# Side-chain changes in a minibinder against a Fusarium BTB domain-containing protein

The target is a BTB domain-containing protein from Fusarium, possibly a single domain of it.

Target sequence: MEARGTGENTSQRVQSMVMLVLAGPKVLLLPEKTIDKYPDFATRFVTVPDGKKLDLTTWPTGVVHVLVMFLFTGTYQDLHELGKDELELYDEPEAMLHRVLQTYLLATLCGLDRLIQLAVHVFDVTSRSMSLPGVLLVLSGSNVTFDNEHFELMHNLVQRASRVGWEAELDEGLGTYRLALKNDGTIFGALFSHILEQRARIRDLMHENERLTDRLDSERWLD

Starting binder sequence: MKLLMKIIDIEGEEIYIEITGTKKLIYIYATAQLRVMYKDGQITEEQLEENLKKVEEKVKEFS

Computed backbone of the complex, before any changes:
């Protein structure tokens, strides 16, 4: 009876390994079991003569760090504490927002649904500490072309732009950002320019309604 | 800087941890990888503690 597999008859087995190629010709060697929990991610590795590799050298080190810690912990952990000395990472909301945007894009490329969800949440939290024009400038300067497939990011920004209390900020920046975003030619820029225009139009109609109401009230008193 | 460690799991298979980077990065990645291996049942609690100590010792040698 051969109840025990061939592995027990081989005393010197090596577990299957995969390699992440990181920035600055650095490597991280992982057991394949570490990525087995993420089957879509596992398909992103390319088979080469020396094993399986995923090349992340074109991505910022801080973004790759978030991916690696997610693989180990299942959580979103920024290099914030560690990265200041090594990566010149700043606590500025603009830099944090750019990093989380890049993390979202990497997670999407890697098919890491949970990391995508975490990145969308961190993007929402980080962007709430920023002015809406500031968020739009980060997005415009990212050299990323958005489409409707990134709607979860856009949904939160659209909801925010629609809320009461942001009119002064929108009005101050509307002309400048509308022109720059529309001339940029991006779908994202055009969409937000349209939303800002609709907000300004609603505000103008509300002011006109108040003015007409005041006039009617004045005429009633004269009679 | 580079860390290379070999661990024999509970099934007798060799597992390698190889990380290049700074002292802090190596420490964080190596300890996180060891903990996930323990959580996944690949190594015992005793192996986890032994190898965490080895990581700490090797990282101190980097100075």
């Amino acid at each position: 009876m051969e109840a025990r597999g061939t592995g027990e008859n081989t005393s010197q087995r090596v577990q299957s390994m995969v390699m992440l190629v990181l920035a600055g010709p650095k490597v991280l060697l992982l057991p394949e079991k570490t990525i087995d929990k993420y089957p879509d991610f596992a398909t992103r590795f390319v088979t080469v003569p020396d094993g399986k590799k995923l090349d992340l050298t074109t991505w910022p080190t801080g973004v790759v760090h978030v991916l690696v810690m997610f693989l180990f912990t299942g959580t979103y952990q920024d290099l914030h504490e560690l990265g200041k000395d090594e990566l010149e990472l700043y606590d500025e909301p603009e830099a944090m927002l750019h990093r989380v945007l890049q993390t979202y894009l990497l997670a999407t490329l890697c098919g890491l649904d949970r990391l995508i969800q975490l990145a969308v949440h961190v993007f929402d939290v980080t962007s709430r500490s920023m002015s809406l024009p500031g968020v739009l400038l980060v997005l415009s300067g990212s050299n990323v072309t958005f489409d409707n497939e990134h709607f979860e990011l856009m949904h939160n920004l659209v909801q925010r732009a629609s809320r009461v209390g942001w009119e002064a900020e929108l009005d101050e920046g509307l002309g400048t950002y509308r022109l720059a975003l529309k001339n940029d030619g991006t779908i994202f820029g055009a969409l937000f320019s349209h939303i800002l225009e609709q907000r300004a139009r609603i505000r103008d109609l509300m002011h006109e309604n108040e003015r007409l109401t005041d006039r009617l009230d004045s005429e009633r008193w004269l009679d | 800087m580079k860390l290379l460690m070999k661990i024999i799991d509970i099934e007798g298979e060799e597992i390698y941890i190889e990380i290049t980077g700074t002292k802090k990065l190596i420490y964080i990645y190596a300890t996180a990888q060891l903990r996930v291996m323990y959580k996944d049942g690949q190594i015992t609690e005793e192996q986890l503690e032994e190898n965490l100590k080895k990581v700490e010792e090797k990282v101190k040698e980097f100075s």

All structures and binding outcomes here are predicted rather than measured.

## L25E

Does the L25E mutant show enhanced predicted affinity over the starting design?

Yes, enhanced. Leu25, in the binder's first helix, only grazes target His65. Glu25 forms a salt bridge with target Lys26, hydrogen-bonds to His65, and packs against His65 and Leu82. A carboxylate probably suits this partly polar site better than a hydrocarbon. L25E is carried forward.

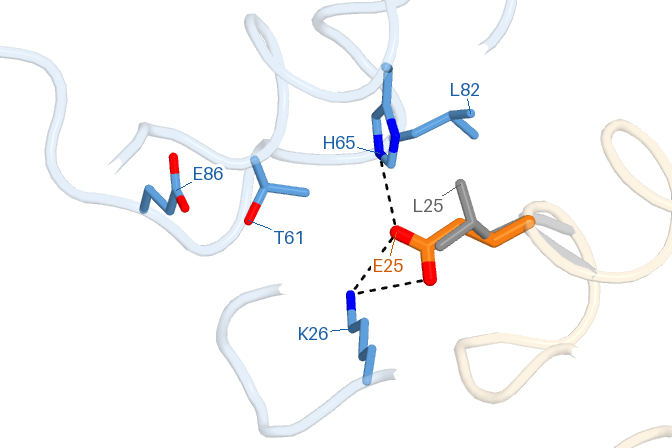
L25E near target Lys26, His65 and Leu82, with the old side chain gray, the new one orange and target residues blue. The close-ups each come from a single predicted structure, whose polar contacts are dashed; a bond that most other predictions lack is treated as absent in the text.

## Q33L

Does Q33L do anything to binding at all?

Yes, it is predicted to weaken it greatly. In the best design so far, helix residue Gln33 rests against target Phe72; with leucine, no reliable bound arrangement emerges. Leucine ought to suit an aromatic neighbour, so that contact does not explain the loss. Glutamine's polar tip or unbranched shape may matter. Gln33 stays.

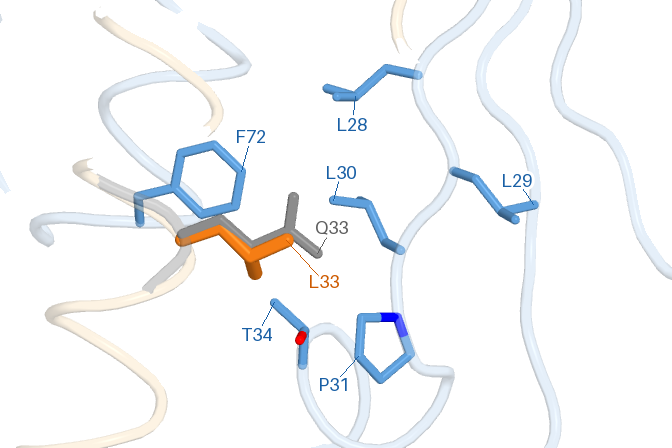
Q33L overlaid on the earlier design's pose, near target Leu29, Pro31 and Phe72.

## Q42Y

What is Q42Y likely to do to binding?

It is predicted to diminish it. Gln42, in a binder loop, hydrogen-bonds to target Gln15. Tyr42 gives up that bond and lies against target Lys33, which apparently does not compensate. The change is dropped.

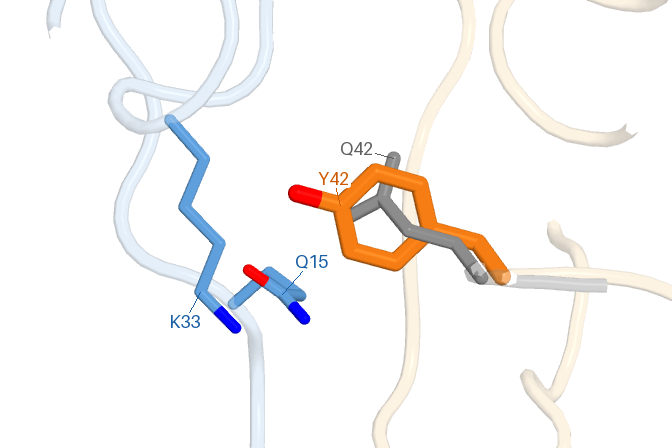
Q42Y beside target Gln15 and Lys33.

## E25D

Will the target be bound less tightly after E25D?

Yes, far less tightly, according to the prediction. Binder Glu25 engages target Lys26, His65 and Leu82, whereas the aspartate mutant cannot be placed with confidence. Aspartate keeps the charge but is one methylene shorter, suggesting that the carboxylate needs glutamate's reach. Glu25 is retained.

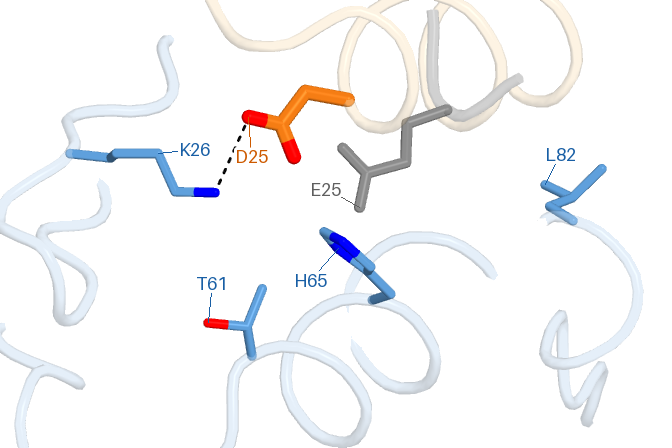
E25D with target Lys26, Thr61, His65 and Leu82.

## I15R

Does I15R reduce how well the binder holds the target?

Yes, the modelled hold is sharply reduced. Ile15, on the binder's second strand, packs against target Gln15, and arginine leaves the binding mode uncertain. A long, charged side chain may fit poorly here, or the strand may miss the support of a beta-branched residue. Ile15 stays.

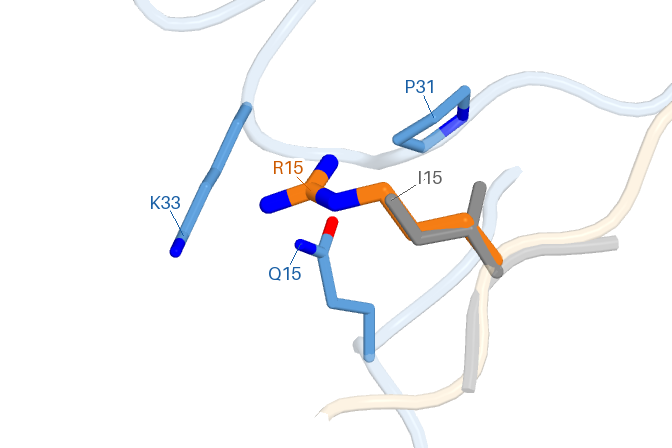
I15R superimposed on the earlier design's pose, near target Gln15, Pro31 and Lys33.

## Y29L

Does the Y29L mutant show enhanced affinity over the best design so far?

No, predicted affinity is greatly diminished. From the binder's helix, Tyr29 hydrogen-bonds to target His65 and packs against His65, Val68 and Met69. The leucine mutant yields no trustworthy complex. Leucine lacks both the broad ring and the hydroxyl, so hydrophobicity alone seems insufficient. Tyr29 is kept.

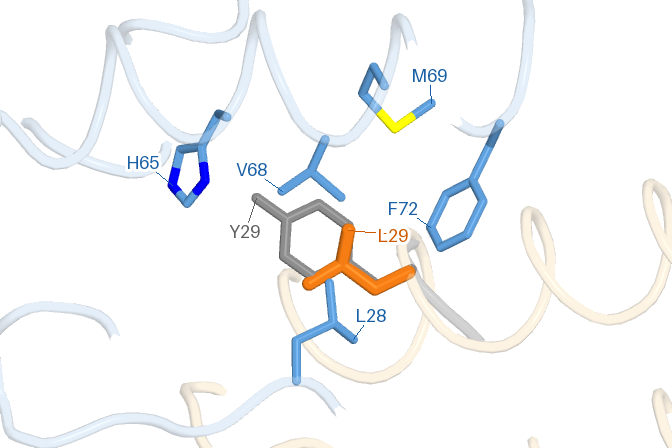
Y29L laid over the earlier design's pose, with target His65, Val68 and Met69.

## G21L

Does G21L have any effect on binding?

Yes, it severely weakens predicted binding. Gly21, on the binder's second strand, just brushes target Lys26, and the mutant has no dependable placement. There may be no room for a side chain, or the fold may need backbone angles that favor glycine. The change is discarded.

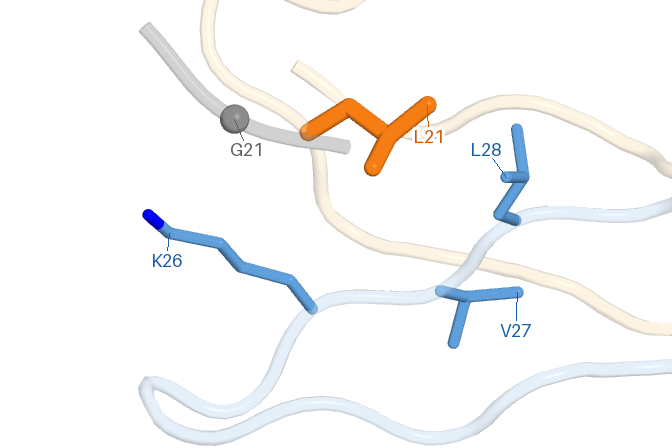
G21L overlaid on the earlier design's pose, beside target Lys26, Val27 and Leu28.

## E25W

What is the likely effect of E25W on binding?

A large loss is predicted. Tryptophan cannot reproduce the salt bridge from binder Glu25 to target Lys26, and its bulk may crowd target His65 and Leu82. This remains an inference, since the mutant's position on the target is uncertain. Glu25 stays.

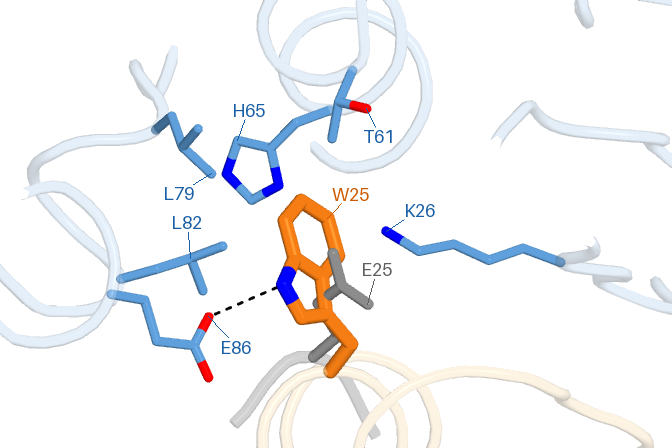
E25W among target Lys26, His65, Leu79 and Leu82.

## V36S

Will V36S leave the target less tightly bound?

No, it is predicted to be bound more tightly. Val36, in the binder's helix, packs against target Phe72. Serine keeps that contact and adds a hydrogen bond to the Phe72 backbone, so a small hydroxyl may suit this spot better than valine's methyl groups. V36S joins L25E in the best design so far.

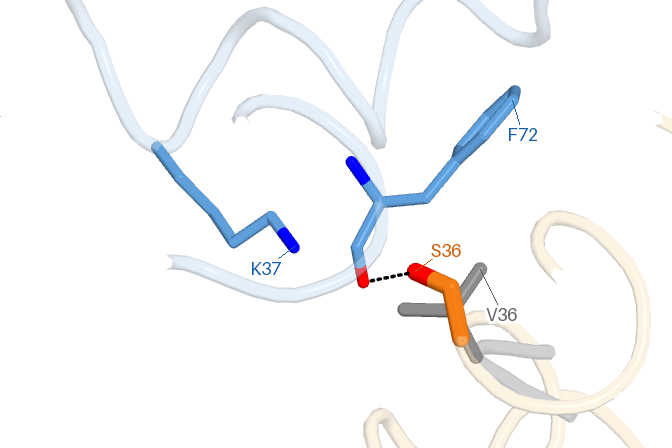
V36S next to target Lys37 and Phe72.

## E18D

Does E18D loosen the binder's hold on the target?

Yes, the computed hold is reduced. Binder Glu18 pairs backbone to backbone with target strand residue Leu29 and packs against it, while Asp18 hardly reaches it. The hydrogen bonds from binder Asp9 to target Gln15 and from the binder's Thr20 side chain to target Val27 also disappear, as does binder Glu14's contact with target Gln12. Aspartate, shorter and less suited to strands, may unsettle the pairing. Glu18 remains.

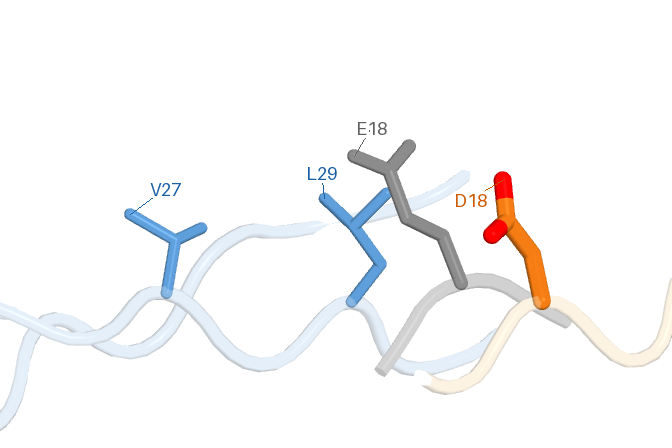
E18D alongside target Val27 and Leu29.

## D40W

Does the D40W mutant have higher affinity than the best design so far?

No, its predicted affinity is lower. Asp40, in the binder's helix, forms a salt bridge with target Lys37; tryptophan merely leans on that lysine. Binder Glu13 and Glu14 also lose packing against target Arg13 and Gln12, and binder Thr20 loses its side-chain hydrogen bond. Charge pairing appears more useful here than bulk, and Asp40 stays.

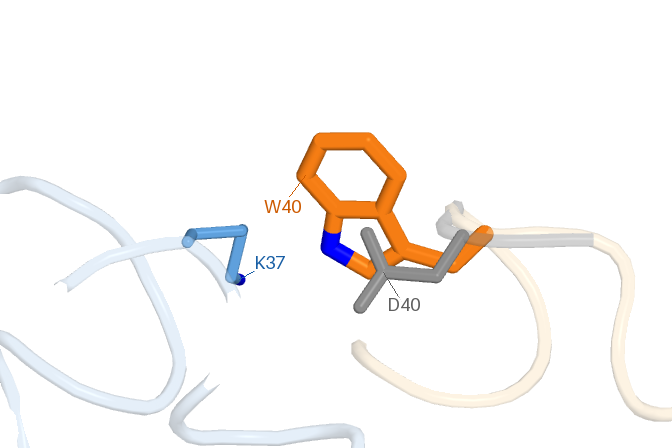
D40W beside target Lys37.

## E13N

Does E13N alter binding at all?

Yes, it weakens it in the prediction. Glu13, on the binder's second strand, packs and forms a salt bridge with target Arg13 and hydrogen-bonds to target Gln15. Asn13 only skims Arg13, perhaps because it is too short to lie along it. Elsewhere, binder Glu25 gains packing with target Lys26, while binder Glu14 loses contact with target Gln12. The change is dropped.

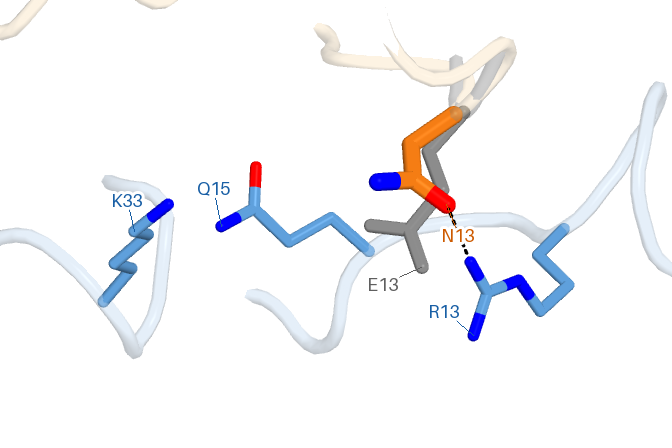
E13N with target Arg13, Gln15 and Lys33.

## T20Y

What is T20Y likely to do to binding?

It is expected to diminish it. Binder Thr20 hydrogen-bonds to the backbone of target strand residue Val27 through both its own backbone and its hydroxyl. Tyrosine keeps the backbone pairing but trades the side-chain bond for packing against Val27. Its hydroxyl probably sits too far out to substitute. Thr20 is retained.

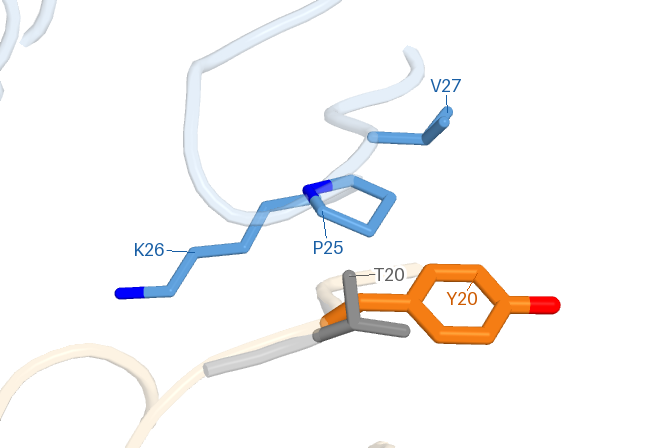
T20Y near target Pro25, Lys26 and Val27.

## Y16P

Will the target be held less tightly after Y16P?

No, more tightly, as modelled. Tyr16, on the binder's second strand, touches target Val14 along with Ala3 and Arg4 near the target's N-terminus. Pro16 keeps Val14 and exchanges the other two for target strand residues Met17 and Leu29. Proline often disrupts strands, but its compact ring seems to fit this hydrophobic patch. Y16P is carried forward with L25E and V36S.

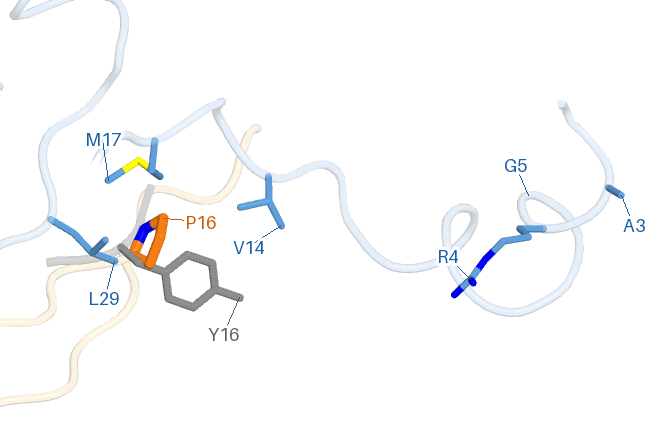
Y16P with target Ala3, Arg4, Val14, Met17 and Leu29.

## E13Y

Does E13Y reduce the binder's grip on the target?

No, the predicted grip is about the same. Binder Tyr13 loses glutamate's salt bridge with target Arg13 but preserves packing against Arg13 and Gln15, and binder Glu11 gains a salt bridge with target Lys33. Set beside E13N, this suggests that reach matters more than charge, although the new bridge may compensate and the binder now carries Pro16. Glu13 stays.

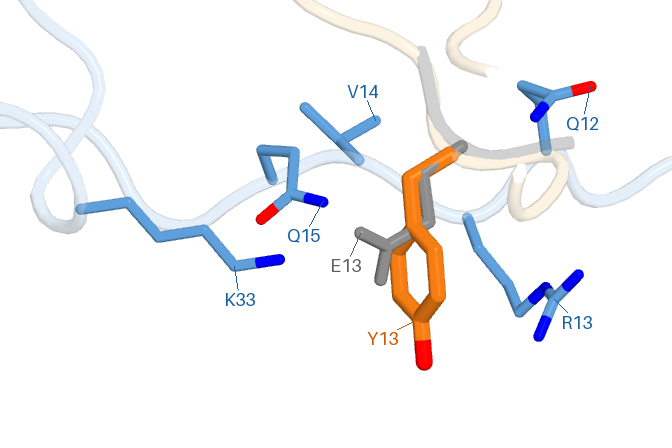
E13Y near target Arg13, Gln15 and Lys33.

## E14L

Does the E14L mutant show enhanced affinity over the best design so far?

No, predicted affinity is comparable. Like Glu14, binder Leu14 packs against target Gln12 and Val14 and makes backbone hydrogen bonds with target Arg13 and Gln15. This strand position probably contributes mainly through its backbone, with charge mattering little. The change is not adopted.

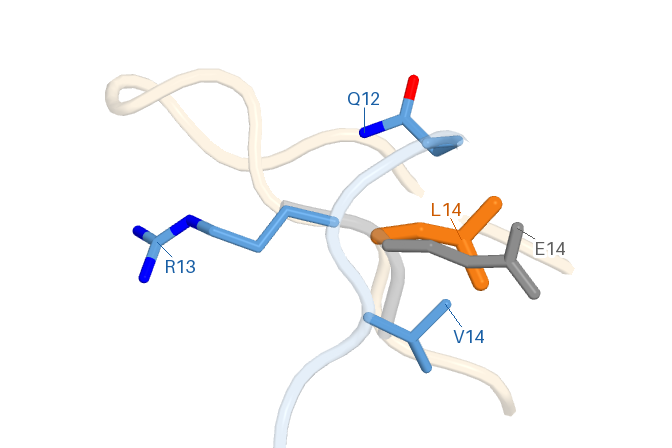
E14L beside target Gln12, Arg13 and Val14.

## L25E, V36S and Y16P together

The best design overall carries these three changes and is predicted to bind far better than the starting design.

Final binder sequence: MKLLMKIIDIEGEEIPIEITGTKKEIYIYATAQLRSMYKDGQITEEQLEENLKKVEEKVKEFS

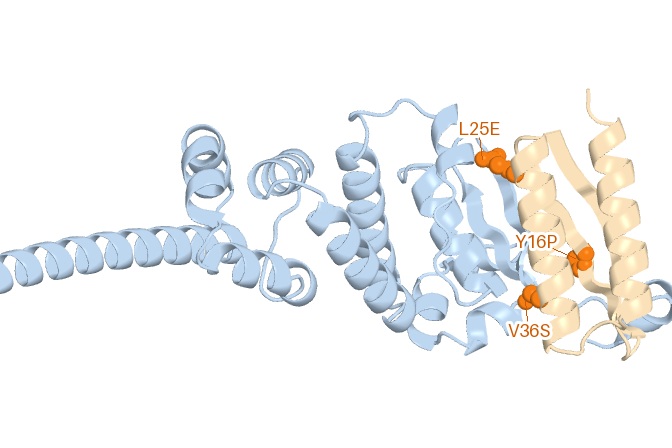
The final complex, with the target pale blue, the binder pale orange and the side chains changed by L25E, V36S and Y16P as orange spheres.

## What this target wants from a binder

The predictions favor a binder that presents a strand and a helix. The strand pairs its backbone with target Arg13, Gln15, Val27 and Leu29 through binder positions 14, 18 and 20. Along it, they prefer Ile15, a compact hydrophobic Pro16, the length of Glu18 and the short hydroxyl of Thr20. Position 14 accepts glutamate or leucine, and position 13 accepts glutamate or tyrosine, both long enough to pack against target Arg13.

On the helix, they favor a long acidic side chain at 25 for target Lys26 and His65, tyrosine at 29 for target His65, Val68 and Met69, and aspartate at 40 for target Lys37. Binder Gln33 and Ser36 both meet target Phe72. In the final model, Gln33 also hydrogen-bonds to the backbone of target Leu29, while the Ser36 hydrogen bond is absent, so serine's advantage may lie partly in its small size.

The predictions disfavor shortening the binder's side chains at 13, 18 or 25 and replacing polar contacts with large aromatics at 20, 25, 40 or 42. The heaviest predicted losses come from arginine at 15, leucine at 21, 29 or 33, and aspartate or tryptophan at 25.